The target was a bacterial protein containing an Mrr-like restriction system N-terminal domain: MVTRESMKLWIIACLQQRGGSGWPREVSKYVWDNHEAELKASGDLLYTWQYDIRWAAQQLRNDGVLKPVNGRRDLPWELM

The starting binder was a nanobody of 119 residues: EVQLVESGGGLVQPGGSLRLSCAASGFTFSNAYMSWVRQAPGKGLEWVATINPSGSVTDYVDSVKGRFTISRDNAKKSLYLQMNSLRAEDTAVYYCAKLYGKLITESSRGQGTLVTVSS

The site combined a helical surface of the target, including E5, L9, I12, A13, Q16 and L60, with loop residues such as G19, G20, V65, L79 and M80. Much of it was hydrophobic, while Q16 offered an amide able to donate and accept hydrogen bonds. Numbering here is sequential along each chain and follows no antibody scheme. Every structure and binding effect described was computed rather than measured. Each trial was compared with the baseline, the best design up to that point.

The D59→M/L103→Y variant's predicted engagement with the target faded sharply. In the starting binder, D59 of CDR2 lay against target L9, and L103 of CDR3 against target Q16. The variant could not be placed reliably, so its contacts offered no explanation.

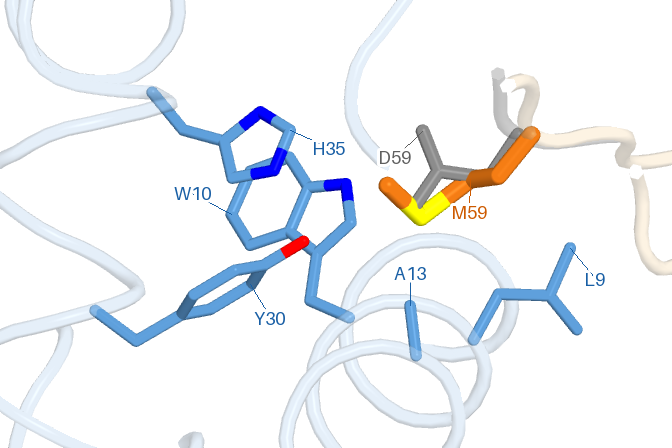
D59→M near target L9, W10, A13 and H35, with the old side chain gray, the new one orange and target residues blue. Only one of the repeated predictions is pictured each time, with dashes for its possible hydrogen bonds; the discussion ignores those that don't recur across predictions.

N52→S/V57→A left the modelled interaction about the same, and the baseline was kept. Shortening these CDR2 side chains removed the hydrogen bond from N52 to target E5, while A57 still rested on target E5 and L9. That hydrogen bond appeared to be dispensable.

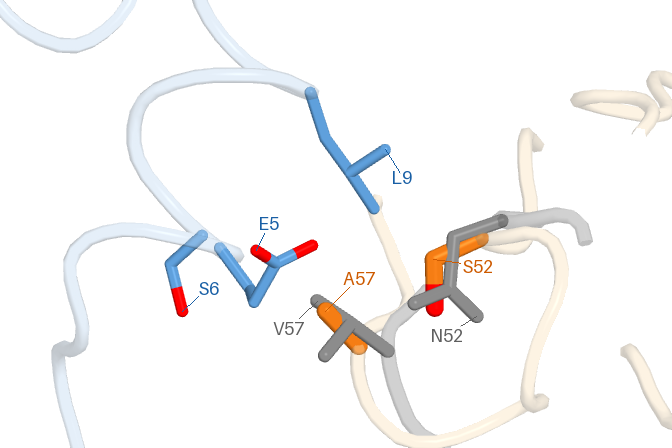
N52→S and V57→A beside target E5, S6 and L9.

In the S35→T/T58→A/Y100→S variant, predicted recognition was better, and all three changes entered the baseline. Binder Y100 had hydrogen-bonded to the backbone of target D63 and covered G64 and V65, whereas serine only brushed target M80. T35 lost the hydrogen bond that S35 had made to target Q16, and position 58 stayed at the margin of target L9. These losses did not explain the gain, and no single change could be credited.

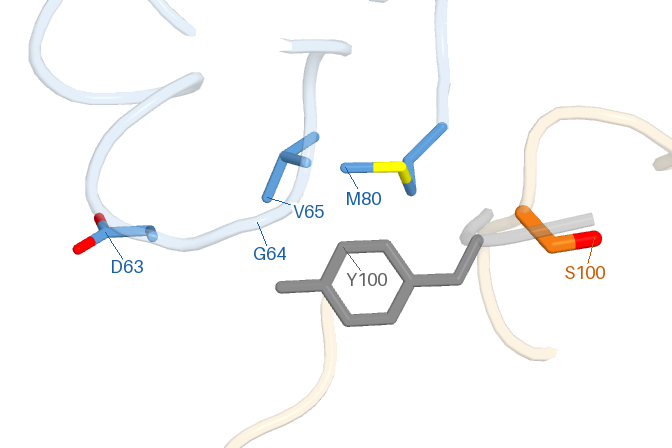
Y100→S with target D63, G64, V65 and M80.

The Y33→E/D59→Q variant's computed engagement fell steeply. Y33 of CDR1 had lain across target L9, I12, L60 and V65, with binder D59 also meeting L9. No dependable binding mode emerged, plausibly because a carboxylate is costly to bury against four aliphatic side chains.

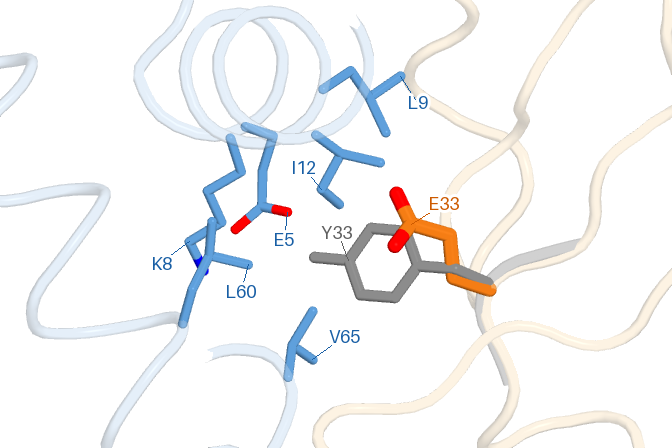
Y33→E, laid onto the earlier pose, among target L9, I12, L60 and V65.

Y33→F/L99→Y/G101→K greatly weakened the predicted interaction. In the baseline, binder L99 fitted against target I12 and Q16, and G101 made a backbone-to-backbone hydrogen bond with target M80. The variant's placement was uncertain. Larger CDR3 side chains may have crowded the site, but their effect could not be separated from the loss of the Y33 hydroxyl.

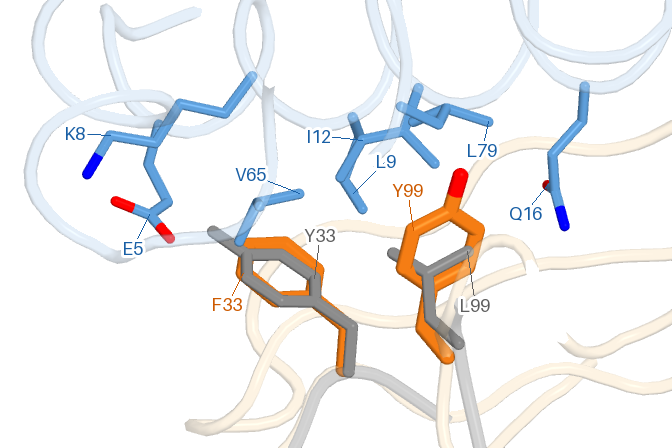
Y33→F and L99→Y with target L9, I12, Q16, V65 and L79.

In the T50→S/V57→G variant, modelled recognition was poorer. S50 gained a hydrogen bond to target Q16, but glycine gave up valine's packing against target E5 and L9, and binder D59 also slipped off L9. The new bond apparently did not repay the lost coverage, and glycine may have loosened CDR2.

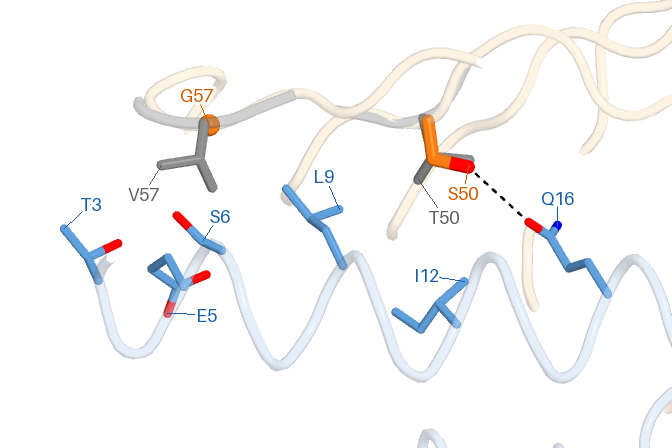
T50→S and V57→G near target E5, L9, I12 and Q16.

The Y33→W/I51→F variant's expected engagement dropped far below the baseline. One change enlarged the ring on the target's hydrophobic patch, and the other enlarged a CDR2 residue with no lasting target contact. The binder found no convincing position, leaving open whether the interface or its own packing had suffered.

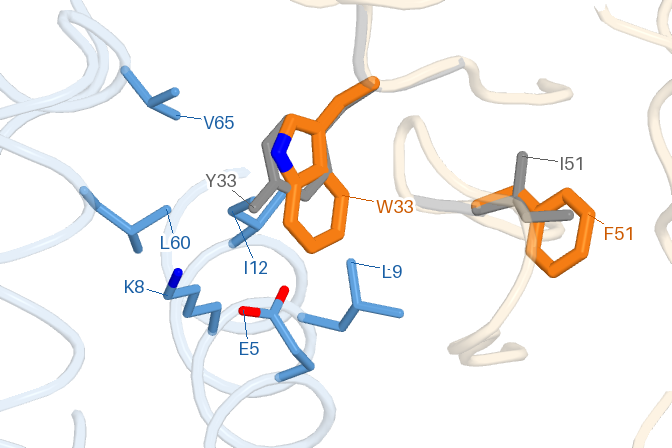
Y33→W and I51→F, laid onto the earlier pose, facing target L9, I12, L60 and V65.

Y33→R/D59→F severely weakened the computed interaction. Both original residues had leaned on target L9, and no reliable complex was obtained without them. Like glutamate, arginine brought a charge to a surface that seemed better suited to an aromatic ring.

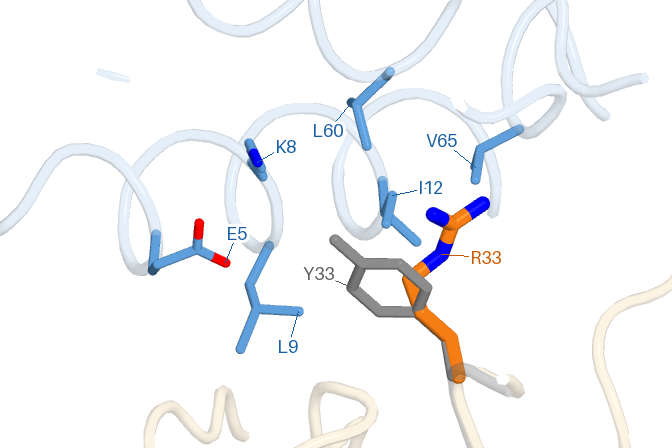
Y33→R, laid onto the earlier pose, with target K8, L9, I12 and V65.

In the A58→L/L103→F variant, predicted recognition was poorer. Binder position 58 still only grazed target L9, while F103 failed to keep leucine's contact with target Q16. That loss may have outweighed a new contact between binder V57 and target S6.

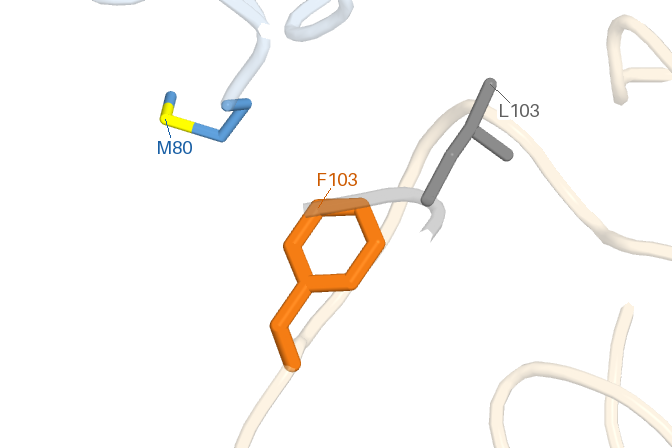
L103→F and target M80, with the old binder laid onto the new pose.

The Y33→R/L99→Y variant's modelled engagement faded drastically. The changes replaced two side chains that had met target I12, and the variant had no well-defined placement. Added charge and added bulk were both plausible causes.

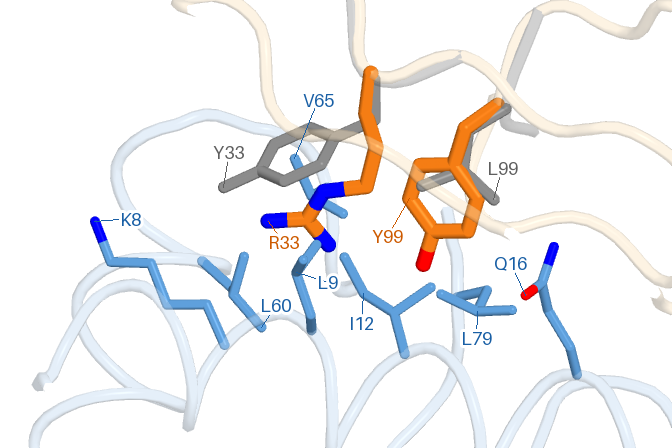
Y33→R and L99→Y, laid onto the earlier pose, near target L9, I12, Q16 and L79.

Y33→I/T35→Y weakened the predicted interaction. Isoleucine scarcely reached target L9 and I12, suggesting that hydrophobicity could not substitute for the ring's reach. Y35 packed against and hydrogen-bonded to target Q16, and new contacts formed with target S6, G19 and L79. However, binder L99 left target Q16, and G101 lost its backbone bond to target M80.

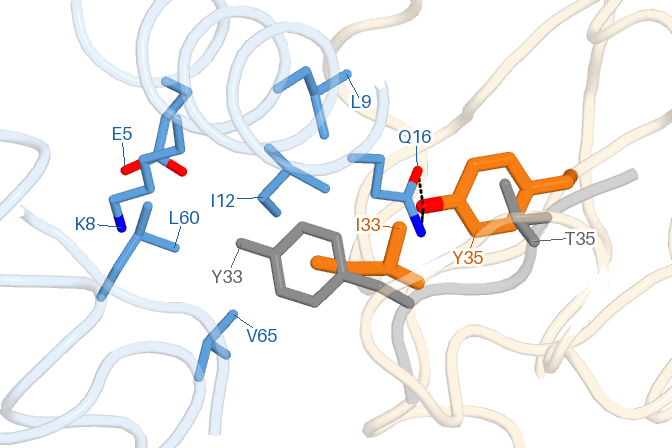
Y33→I and T35→Y with target L9, I12, Q16, L60 and V65.

In the T50→L/S100→L variant, computed recognition was roughly intact, and the baseline stood. L50 settled against target L9, I12 and A13, where threonine had made little contact, while L100 found no steady partner. Binder D59 traded packing on target L9 for a hydrogen bond to target H35. Binder Y33 lost target L60 and G101 lost its bond to target M80, so gains and losses seemed to cancel.

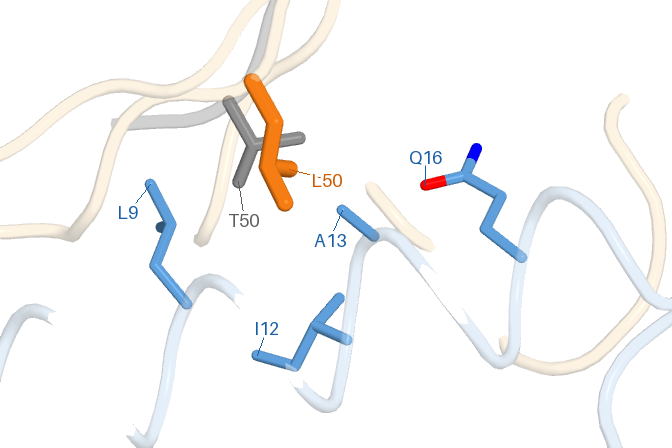
T50→L beside target L9, I12, A13 and Q16.

The V57→A/G101→N variant's predicted engagement intensified, and both changes were carried forward. N101 lay against target L79 and M80, where glycine had offered only a backbone bond. A57 drew back from target E5 and L9, while binder T50 closed onto L9. Since V57→A had earlier been part of a neutral pair, position 101 was the likelier source of the gain, though it was not tested alone.

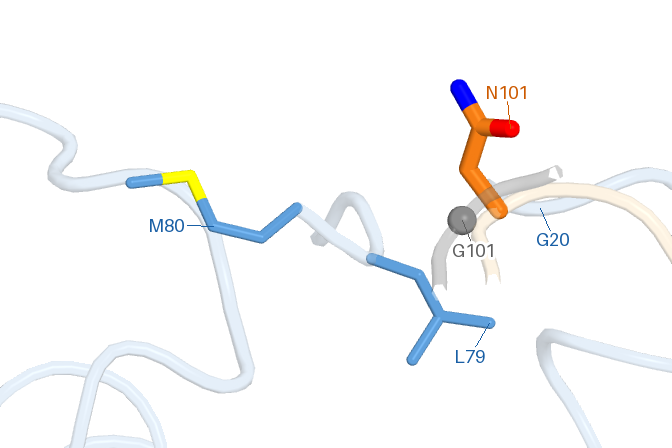
G101→N with target G20, L79 and M80.

I51→V/L99→H/K102→S greatly weakened the modelled interaction. Of the three binder residues, only L99 had been firmly engaged, bridging target I12, Q16 and L79. The variant could not be positioned with confidence, perhaps because a polar imidazole matched this largely aliphatic spot poorly.

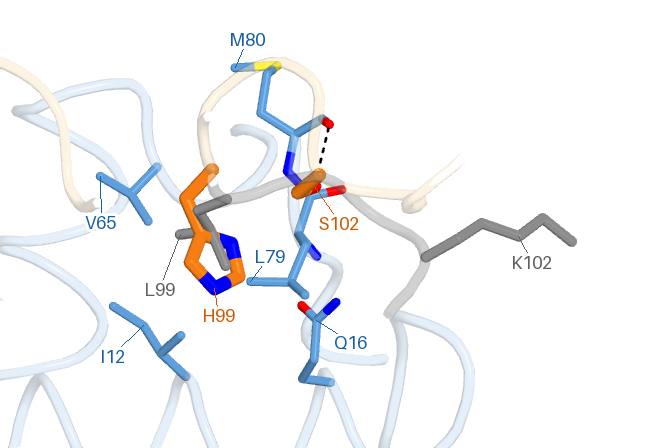
L99→H and K102→S near target I12, Q16, L79 and M80.

In the S100→N/N101→T variant, expected recognition was poorer. Binder position 100 merely exchanged a glancing contact with target L79 for one with M80, while T101 lost asparagine's packing against both. The shorter threonine probably could not reach the target loop as well.

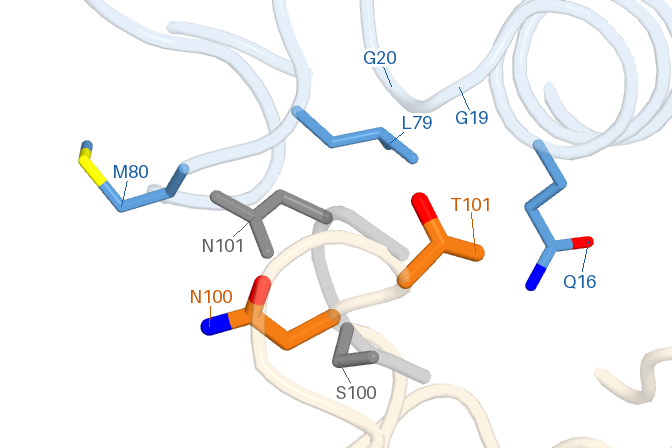
S100→N and N101→T beside target G20, L79 and M80.

The N101→I/I104→Y variant's computed engagement intensified greatly, and it became the baseline. I101 fitted against target G20 and L79 and restored the backbone bond to M80. Where I104 had made no steady contact, Y104 lay on target Q16 and G19 and hydrogen-bonded to both the side chain and backbone of Q16. Binder W47 also closed onto target Q16, and S100 bonded to the backbone of target M80. The target's glycines probably let large side chains approach closely, although the share owed to each change remained unknown.

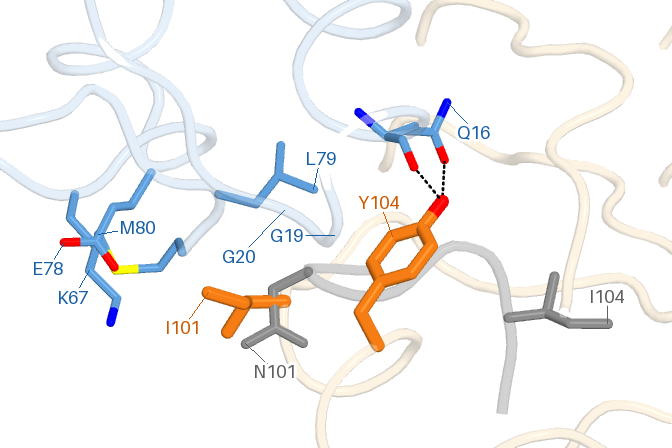
N101→I and I104→Y with target Q16, G19, G20, L79 and M80.

Y33→W/Y104→I sharply weakened the predicted interaction. Tryptophan covered the same hydrophobic patch and added target K8, but I104 lost all of tyrosine's contacts with target Q16 and G19. The binder shifted, parting its T50, L99 and S100 from target L9, L79 and M80, respectively. The missing tyrosine at 104, the larger ring at 33, or both may have been responsible.

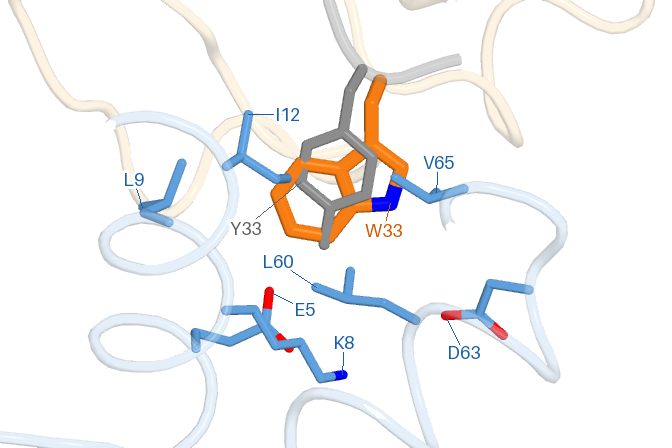
Y33→W among target K8, L9, I12, L60 and V65.

The best design overall carried S35→T/V57→A/T58→A/Y100→S/G101→I/I104→Y. Its interface was modelled with confidence, and it was predicted to be far better than the start: EVQLVESGGGLVQPGGSLRLSCAASGFTFSNAYMTWVRQAPGKGLEWVATINPSGSAADYVDSVKGRFTISRDNAKKSLYLQMNSLRAEDTAVYYCAKLSIKLYTESSRGQGTLVTVSS

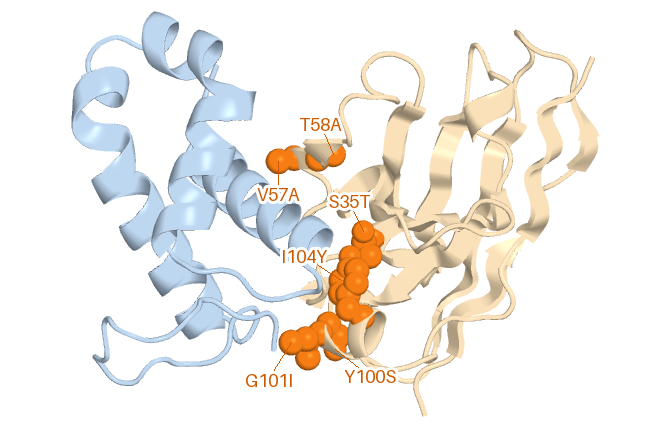
The final complex, with the target pale blue, the binder pale orange and side chains that differ from the start as orange spheres.

The predictions favored a binder that covered the target's hydrophobic patch, surrounded Q16 and held the L79–M80 loop. On the patch, they preferred tyrosine at binder position 33 and leucine at 99. Around target Q16, they favored small hydrogen-bonding side chains at binder positions 35 and 50, the framework ring of W47, and a tyrosine at 104 that could both pack and bond. At the loop, they favored serine at binder position 100 and an aliphatic side chain at 101, with both residues bonded to the backbone of target M80.

Binder positions 52, 57 and 58 tolerated smaller side chains, though the variant with glycine at 57 fared worse. The predictions disfavored charge or altered size at 33, rings at 99 or 103, and replacement of D59. Because those changes always came with others, each caution remained an inference.